# Reading the CutA epitope through an antibody's side-chain swaps

The surface to think about here is an acidic helix face on CutA, the divalent-cation tolerance protein from *Shewanella*, together with a neighboring strand and a proline-containing loop. The binder is an antibody Fv that lies across all three. Everything below, structures and outcomes alike, is computed; no assay stands behind it, and whether any of these designs really binds is unknown.

Target sequence: MQNKLLLVITTLPSKESATELAKELIEKKLAACIQISAPVCSIYLWQDKVCEEQEYQLQIKCTQACYSVLEQTISQRHPYQVPEIIAIAINDGLPEYINWVNEVTST

Starting antibody, heavy then light chain: VH: EVQLVESGGGLVQPGGSLRLSCAASGFHPRVNTFHWVRQAPGKGLEWVASIVLRNGKTYYADSVKGRFTISADTSKNTAYLQMNSLRAEDTAVYYCARILLQYGNYLAYWGQGTLVTVSS VL: DIQMTQSPSSLSASVGDRVTITCRASQSILTYLAWYQQKPGKAPKLLIYSASSLASGVPSRFSGSRSGTDFTLTISSLQPEDFATYYCQQNYDYPWTFGQGTKVEIK

Backbone model:
């Protein structure tokens, strides 16, 4: 396989905004498939306060070739000052799935 | 409670300058932007400028580019609009607007506006 | 730049009428469209975000829909408090742009 697959994780404060972003990423061929989680409880420090909020996680399957534009697009839409945008390399997978991800995304 | 308070409007001659302020309070601390929208008397809404707090990137309507500068002081939770080389067509009510995180980049909160009049 | 063409520019209606306002984008903006209501001397109020999602506290008689680059705001049964000017706005790309507005007046 020529193009490394990535799992990109970002979180959004509502299902509506998560769905809006997910559809854009698919339509622009920046991602092949995106799962939107059930609500999660996010716990973090911000300005020396422990915050607890409900969020929705996007699990984005894409390619390394798309990552830079994907990250820029997520950053443009994201309402947070410091949004979670992290990538995990996918080391292995079903060959037909890996091929499909490469076929449906931009190079 | 969420509050946006604009100030700094007034009467100014063409070619003059004004600085508008927008003091924000009660917003979620992770809100990433400030926006200015104006409305000339009897006319529609016109987006003027935005600032992205994360990286300081700024955006302007073509009608004000080069003359207006948006900035922010995050320690004071305040945005500014420096307006230079003012023209009669800049006469408007200037609104500060911000988002509600749950909706995304949609202008959920608006101040009451500050009037800028550019006249000889 | 993305132009937002709103129609009609004004309309007259009676309490209880179904009112439809349309907004056309000059290019694809996906679902990145908002509807605002503005009464004289007041700041605009967000009604609809993401083309079809109601903002909190907005009555269910308001609805938004999308067909390609055509967007519609519908008021199913007009109430006395709904006589106002309505604006669409795209936040897909900078510069952000508004439609020219639709004034809804009492017949």
């Amino acid at each position: 396989m020529q193009n490394k697959l990535l799992l990109v994780i970002t979180t959004l404060p509502s299902k509506e905004s998560a769905t809006e972003l997910a559809k854009e990423l698919i339509e622009k061929k920046l991602a092949a498939c995106i799962q939107i989680s059930a609500p999660v409880c996010s716990i973090y420090l911000w300005q020396d306060k422990v915050c607890e909020e409900q969020e929705y996680q996007l699990q984005i399957k894409c390619t390394q070739a798309c990552y830079s534009v994907l990250e820029q697009t997520i950053s443009q839409r994201h309402p947070y000052q410091v949004p979670e945008i992290i990538a995990i390399a996918i080391n292995d997978g079903l060959p037909e799935y890996i091929n499909w991800v490469n076929e449906v995304t931009s190079t | 409670e969420v509050q946006l308070v604009e100030s700094g409007g007034g009467l100014v001659q063409p070619g003059g300058s004004l600085r508008l302020s927008c003091a924000a309070s009660g917003f979620h601390p992770r809100v990433n932007t400030f926006h200015w929208v104006r409305q000339a008397p009897g006319k529609g809404l016109e987006w003027v400028a935005s600032i992205v707090l994360r990286n300081g990137k700024t955006y302007y309507a073509d009608s004000v580019k080069g003359r207006f500068t948006i900035s922010a002081d995050t320690s004071k939770n305040t945005a500014y609009l420096q307006m230079n080389s003012l023209r009669a067509e800049d006469t408007a009510v200037y609104y500060c607007a911000r988002i509600l995180l749950q909706y995304g980049n949609y202008l959920a909160y608006w101040g009451q506006g500050t009037l800028v009049t550019v006249s000889s | 730049d993305i132009q937002m063409t709103q129609s009609p520019s004004s309309l007259s209606a009676s309490v209880g009428d179904r009112v439809t306002i349309t907004c056309r984008a000059s290019q694809s903006i996906l679902t990145y469209l908002a509807w605002y209501q503005q009464k004289p001397g007041k700041a605009p109020k967000l009604l609809i975000y993401s083309a079809s999602s109601l903002a909190s506290g907005v009555p269910s008689r308001f609805s938004g829909s999308r067909s390609g680059t055509d967007f519609t705001l519908t008021i199913s049964s007009l109430q006395p408090e709904d006589f106002a000017t309505y604006y669409c706005q795209q936040n897909y790309d900078y510069p952000w742009t508004f439609g020219q507005g639709t004034k809804v007046e009492i017949k």

Binder residues carry H: or L: prefixes and are numbered straight along each chain; residues without a prefix belong to the target. On the target, E16, E20, E24, E27 and K28 line the helix face, with S75, Q76 and R77 on another helix. Y44, W46 and E53 are on strands, and P13, S14 and H78 to P83 are in loops. In the starting model, CDR-H1 covers the strands and the Q81 region, CDR-H3 reaches P13, P79 and E20, and the light chain sits over E20, E24, K28 and R77. This start is the first baseline; a swap is carried forward only when it is predicted to beat the baseline.

## Step 1: H:R30→D, L:Y32→F, L:Y92→F

The H:R30→D, L:Y32→F, L:Y92→F variant showed much reduced predicted binding to the target compared with the baseline, which stays as it was. H:R30 in CDR-H1 forms a salt bridge with E55, hydrogen-bonds to Y44, and rests against Y44, W46 and Y80. L:Y32 hydrogen-bonds to E24 and L:Y92 to K28. None of the three new residues is placed reliably, so their contacts can't be read. A likely factor is charge: aspartate puts a negative group where arginine had faced E55. Both phenylalanines also lack tyrosine's hydroxyl, and the three effects can't be separated.

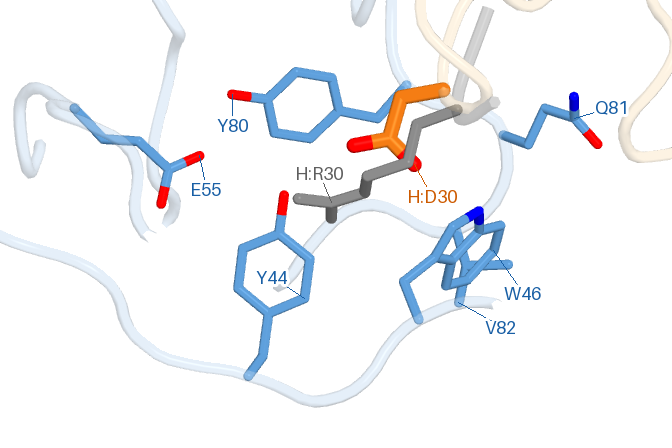
Close-up of H:R30→D, old side chain gray, new one orange, with target residues Y44, W46, E55, Y80, Q81 and V82 in blue. Here and below, any dashes link polar atoms that lie close in one sampled model; a bond that most other predictions lack is treated as absent in the text.

## Step 2: H:N32→H

H:N32→H appears to impair binding to the target, by prediction, so the baseline stands. H:N32, in CDR-H1, pairs backbone to backbone with P79 and lies against Y80 and Q81. Histidine keeps those two neighbors, and its side chain hydrogen-bonds to the backbone of H78, P79 and Y80. In exchange, the P79 backbone pairing goes, as do the backbone hydrogen bonds from H:P29 and H:V31 to Q81 and the contact between H:L53 and Q81. The larger ring probably disturbs how the loop settles, which would cost more than its new bonds return.

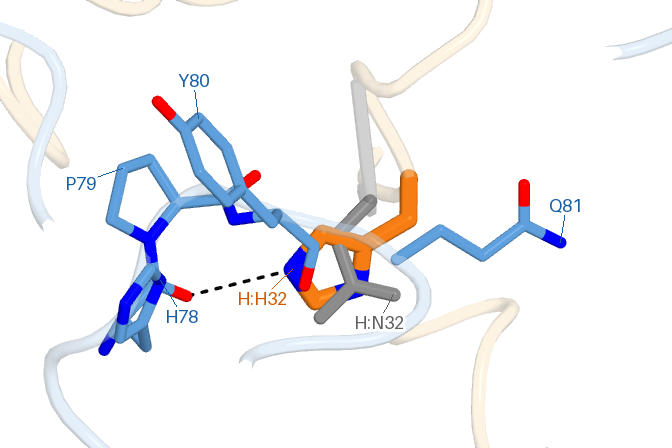
Close-up of H:N32→H with target residues H78, P79, Y80 and Q81.

## Step 3: H:V31→F

Variant H:V31→F -> predicted affinity loss against the baseline, which is kept. H:V31 meets the target through its backbone, hydrogen-bonded to Q81, and F31 keeps that bond. The changes are next door: H:H28 no longer rests against E53, and the H:R30 side chain loses its hydrogen bond to the backbone of V82. Phenylalanine is much bulkier than valine and gains no contact of its own, so crowding within CDR-H1 is a reasonable guess.

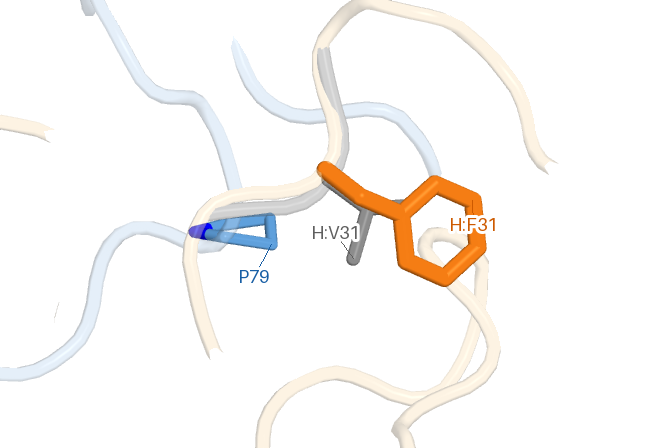
Close-up of H:V31→F with target residue P79.

## Step 4: H:R54→K, L:S53→G

Carrying H:R54→K and L:S53→G, the complex with the target appears less stable than the baseline in the model, so neither swap is kept. H:R54, in CDR-H2, lies against Q81; lysine does too, and adds a hydrogen bond to S75. L:S53, in CDR-L2, only grazes E16, and glycine loses even that, while nearby L:Y49 moves against E16. H:N105 gives up its hydrogen bond to the backbone of Q76. These small trades don't clearly explain the result, and nothing here says which swap matters more.

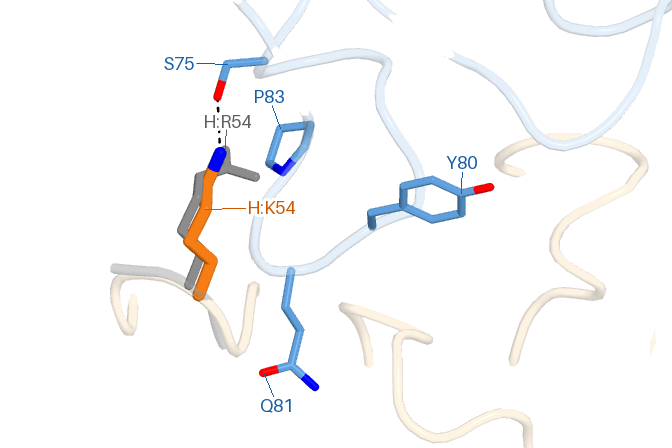
Close-up of H:R54→K with target residues S75, Y80, Q81 and P83.

## Step 5: H:L101→F, H:Y106→L, L:T31→S

H:L101→F, H:Y106→L and L:T31→S on the target: probable impairment, and a large one by prediction. The baseline is unchanged. In CDR-H3, F101 holds the same neighbors as leucine did: P13, P79 and Y80. H:Y106 had hydrogen-bonded to E20 and rested against it, but leucine makes no lasting contact. In CDR-L1, L:T31 also hydrogen-bonds to E20, whereas serine just brushes it. H:N105 loses its bond to the backbone of R77 as well. The common thread may be E20: an acid left with fewer polar partners, one of them replaced by a greasy side chain.

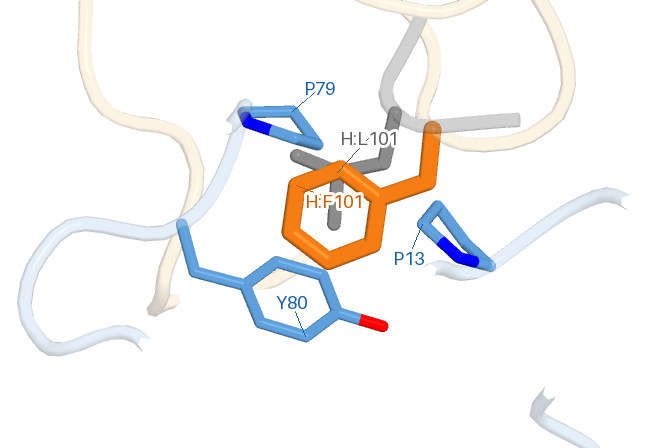
Close-up of H:L101→F with target residues P13, P79 and Y80.

## Step 6: H:R54→S, H:N105→S

The H:R54→S, H:N105→S variant showed reduced predicted binding to the target relative to the baseline, which remains in place. S54 still touches Q81. H:N105, in CDR-H3, had used its side chain to hydrogen-bond to the backbone of Q76 and R77; serine only skims R77. The light chain gains two hydrogen bonds, from L:Y32 to the backbone of E20 and from the backbone of L:N91 to R77. Against that, H:R30 loses its bond to Y44, H:H28 its contact with E53, and H:L101 its contact with P13. Serine is shorter than either residue it replaces, which probably limits its reach, though the pair can't be split.

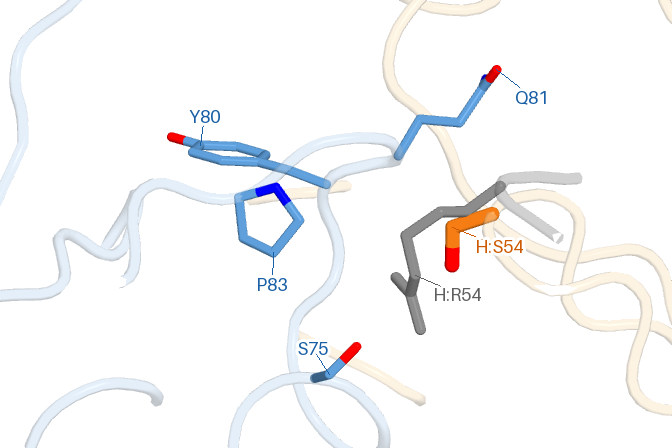
Close-up of H:R54→S with target residues S75, Y80, Q81 and P83.

## Step 7: H:R54→K, L:L30→F, L:S53→K

H:R54→K, L:L30→F and L:S53→K together appear to have no effect on predicted binding to the target, so the baseline stays. K54 lies against Q81 and hydrogen-bonds to S75. In CDR-L1, L:L30 touches only E24, while phenylalanine spreads over E24, E27 and K28. K53 has no lasting contact, and L:D93 picks up a hydrogen bond to Q76. The contacts look slightly richer than the outcome suggests; one swap may be offsetting another, but this combination can't show which.

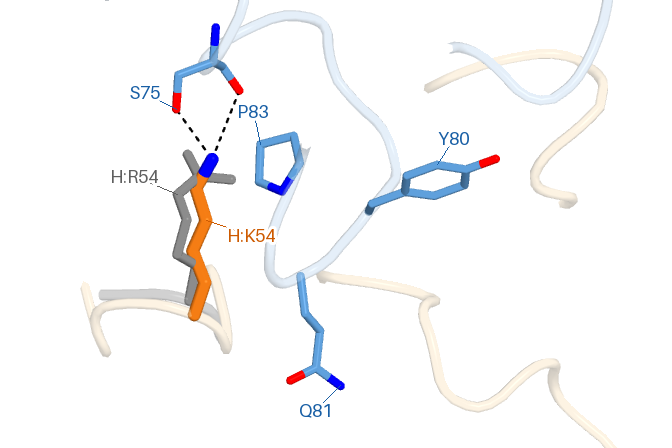
Close-up of H:R54→K with target residues S75, Y80, Q81 and P83.

## Step 8: H:R30→L, L:Y32→H

Variant H:R30→L, L:Y32→H -> predicted affinity loss, and the baseline holds. L30 on the heavy chain still lies against Y44, W46 and Y80 and keeps its backbone pairing with Q81. It cannot replace arginine's salt bridge with E55 or its hydrogen bonds to Y44 and the backbone of V82. L:H32 keeps the hydrogen bond to E24 but no longer rests against it. Elsewhere, L:T31 loses its bond to E20 and H:N105 its bond to the backbone of Q76. Losing a positive charge beside an acid is the plainest likely cost, with histidine's share unknown.

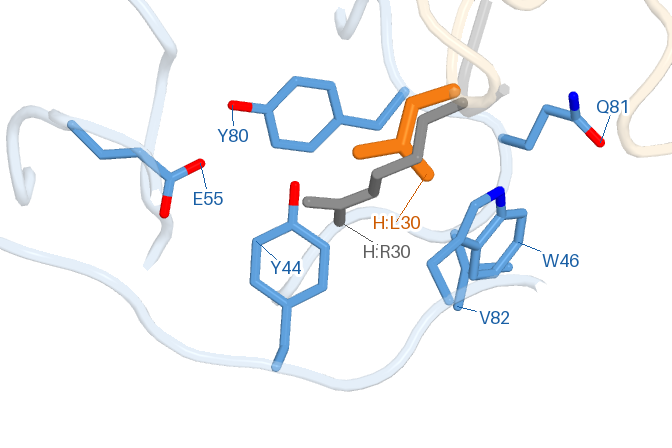
Close-up of H:R30→L with target residues Y44, W46, E55, Y80, Q81 and V82.

## Step 9: H:N32→R, H:I99→V, L:Y49→F

Carrying H:N32→R, H:I99→V and L:Y49→F, the complex with the target appears less stable than the baseline, again by prediction, and the baseline is retained. R32 touches only Q81, giving up Y80 and the backbone pairing with P79. In CDR-H3, H:I99 rests against P79, but the smaller valine doesn't hold that contact. L:F49 does settle against E16, and H:R54 gains a hydrogen bond to the backbone of Q81. H:P29 and H:L53 lose their contacts with Q81. Arginine is probably too large for the place asparagine fills, but the other swaps may contribute.

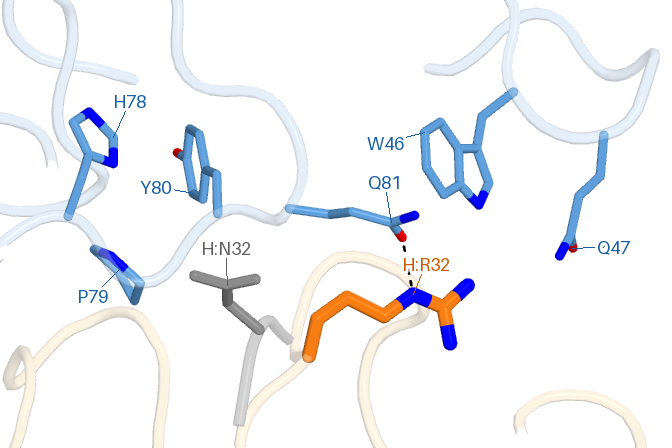
Close-up of H:N32→R with target residues W46, Q47, H78, P79, Y80 and Q81.

## Step 10: H:L53→F, L:Y32→R, L:S53→T

H:L53→F, L:Y32→R and L:S53→T on the target: probable wash, so the baseline isn't replaced. In CDR-H2, F53 lies against Q81 just as leucine did. L:R32 forms salt bridges with E20 and E24, but it also sits near R77, which has the same charge, and L:T31 loses its hydrogen bond to E20. L:T53 grazes E16 as serine did. H:R54 adds contacts with S75 and P83, and H:Q102 one with S14. Attraction to the glutamates may be roughly cancelled by repulsion from R77.

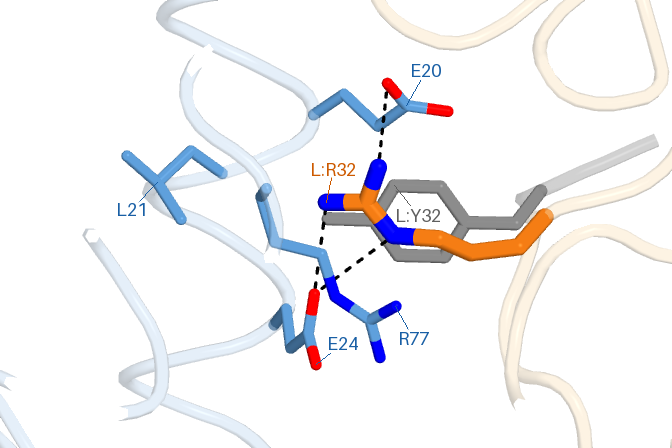
Close-up of L:Y32→R with target residues E20, L21, E24 and R77.

## Step 11: L:L30→F

The L:L30→F variant showed improved predicted binding to the target, and it becomes the new baseline. This CDR-L1 position sits over the acidic helix. Leucine touches E24 alone, while phenylalanine reaches E24, E27 and K28. As this is the only swap, the predicted gain belongs to it. The likely reason is size: a broad aromatic ring covers more of the helix, including the nonpolar parts of those long side chains.

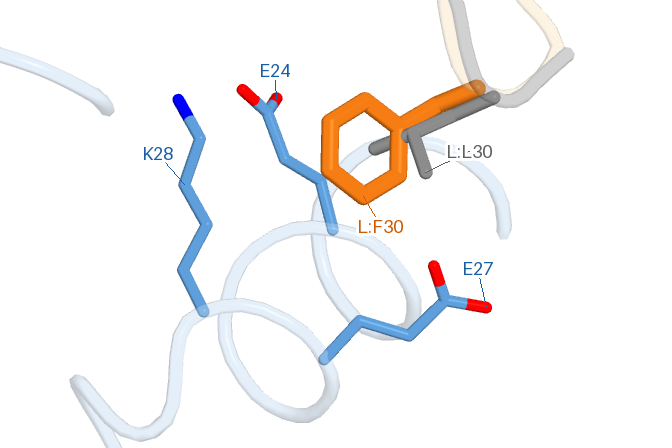
Close-up of L:L30→F with target residues E24, E27 and K28.

## Step 12: H:H28→N, L:F30→I

H:H28→N with L:F30→I appears to impair predicted binding to the target, so the baseline keeps both H:H28 and L:F30. H:H28 hydrogen-bonds to E53 and rests against it, whereas asparagine only skims it. L:I30 holds E24 and E27 but trades K28 for K23. H:R30 also loses its bond to the backbone of V82, and H:L101 its contact with P13. Asparagine is smaller than histidine, which may explain the weaker hold on E53; the share due to isoleucine stays open.

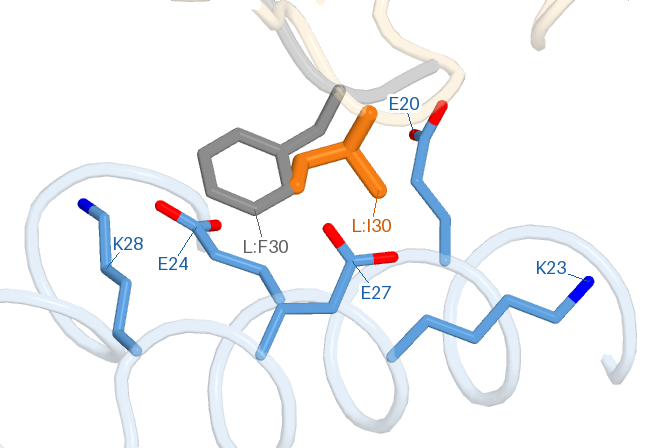
Close-up of L:F30→I with target residues E20, K23, E24, E27 and K28.

## Step 13: H:R54→K

Variant H:R54→K -> predicted affinity loss against the baseline, which keeps arginine. In this baseline H:R54 hydrogen-bonds to S75 and to the backbone of S75 and Y80, besides lying against Q81. Lysine keeps only the Q81 contact. Both carry a positive charge, so charge alone doesn't account for the drop. Arginine's larger polar group can form more hydrogen bonds, which fits the contacts lost.

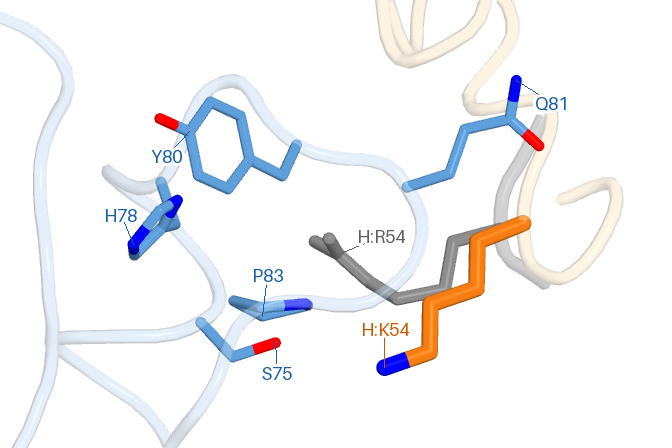
Close-up of H:R54→K with target residues S75, H78, Y80, Q81 and P83.

## Step 14: H:R54→S, H:L101→F, L:Y92→Q

Carrying H:R54→S, H:L101→F and L:Y92→Q, the complex with the target appears far less stable than the baseline in the prediction, so all three are dropped. S54 keeps Q81 but none of arginine's hydrogen bonds. F101 stays against P13 and Y80 and loses P79. In CDR-L3, L:Q92 hydrogen-bonds to R77, and its backbone bonds to Q76 and R77, yet tyrosine's bond to K28 and its contact with the side of R77 are gone. Losing an aromatic ring beside R77 may hurt, but the size of the drop can't be assigned to any one swap.

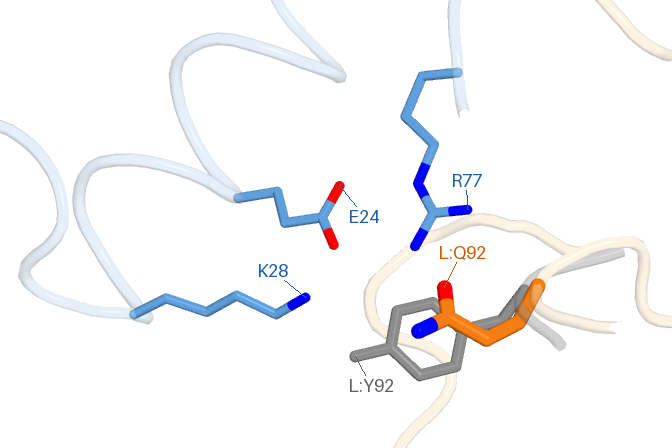
Close-up of L:Y92→Q with target residues E24, K28 and R77.

## Step 15: H:L101→K, H:Y106→R

H:L101→K and H:Y106→R on the target: probable improvement, and the pair becomes the new baseline. K101 gives up P79 but stays against P13 and Y80 and forms a salt bridge with E53. R106 replaces tyrosine's hydrogen bond to E20 with a salt bridge. H:H28 now also meets Y80, and L:T31 rests against E20. H:R54 loses its hydrogen bonds to S75 and the backbone of Y80, apparently an affordable cost. Two positive side chains each facing a glutamate is the natural explanation, though the swaps were made together and can't be ranked.

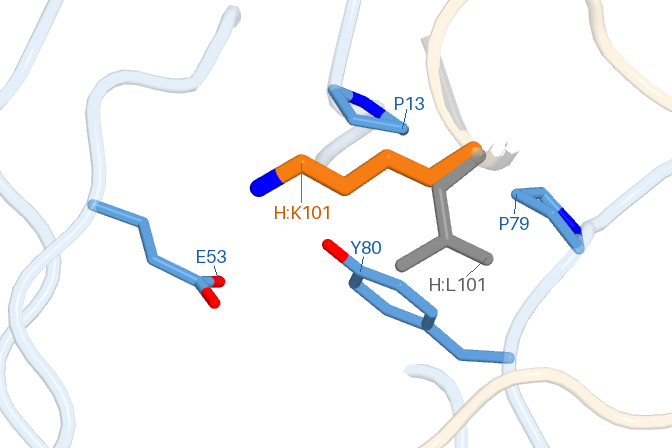
Close-up of H:L101→K with target residues P13, E53, P79 and Y80.

## Step 16: H:V52→R, H:L53→P, H:R54→F

The H:V52→R, H:L53→P, H:R54→F variant showed improved predicted binding to the target, and it replaces the baseline. All three are in CDR-H2. R52 brushes S75, Y80 and Q81, where valine had no lasting contact, while P53 only grazes Q81, which leucine had rested against. F54 loses arginine's side-chain bond to the backbone of Q81, but its own backbone bonds to Q81 and its ring lies against Q81 and V82. H:K101 regains P79, H:V31 meets Y80, and H:Q102 meets S14. Several CDR-H1 backbone bonds to P79 and Q81 disappear. More nonpolar contact around V82 may outweigh them, but the three swaps can't be separated.

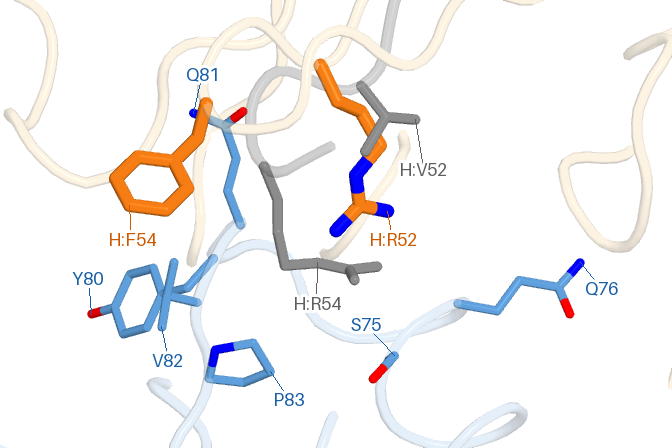
Close-up of H:R54→F and H:V52→R with target residues S75, Q76, Y80, Q81, V82 and P83.

## The overall best, and what this target wants

The best design is the one from step 16, carrying L:F30, H:K101, H:R106, H:R52, H:P53 and H:F54. It is predicted to bind far better than the start, with a confidently modelled interface.

Final antibody, heavy then light chain: VH: EVQLVESGGGLVQPGGSLRLSCAASGFHPRVNTFHWVRQAPGKGLEWVASIRPFNGKTYYADSVKGRFTISADTSKNTAYLQMNSLRAEDTAVYYCARILKQYGNRLAYWGQGTLVTVSS VL: DIQMTQSPSSLSASVGDRVTITCRASQSIFTYLAWYQQKPGKAPKLLIYSASSLASGVPSRFSGSRSGTDFTLTISSLQPEDFATYYCQQNYDYPWTFGQGTKVEIK

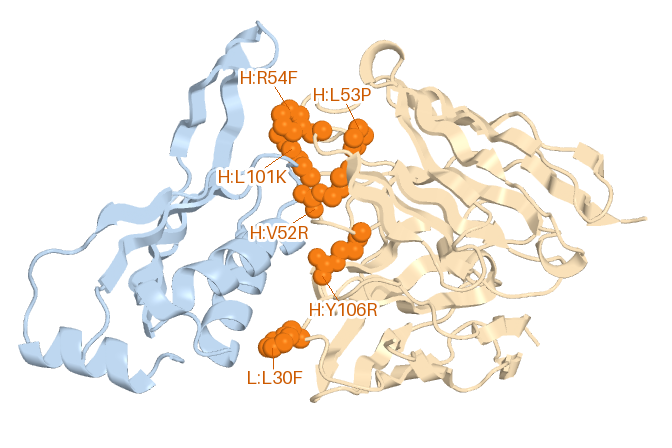
The whole final complex, target pale blue and binder pale orange, with the side chains that differ from the start shown as orange spheres.

The predictions favor answering this target's glutamates with positive or hydrogen-bonding side chains. H:R106 and H:K101 face E20 and E53, and L:T31, L:S50 and L:Y32 add hydrogen bonds to E20 and E24. More charge isn't automatically better: arginine at L:32, near R77, came out level in its combination.

At L:30, a broad aromatic is the best-supported choice, since phenylalanine was tested alone. L:Y92 looks worth keeping for K28 and R77; both replacements came in combinations that lost heavily.

On the heavy chain, keep H:R30 against Y44, W46 and Y80, and avoid an acid there. Keep H:H28 near E53 and H:N105 near Q76 and R77, with the caution that their replacements were tested only alongside others. H:V31 and H:N32 seem to want their original, modest side chains: phenylalanine at 31 and histidine at 32 each lost alone.

H:54 depends on its surroundings. Arginine beat lysine when tested alone, yet phenylalanine won alongside H:R52 and H:P53, so treat those three as a set. At H:101, lysine is favored together with H:R106, while both combinations containing phenylalanine did badly. Above all, avoid leaving E20 short of polar partners, and avoid bulk where CDR-H1 runs close to P79 and Q81.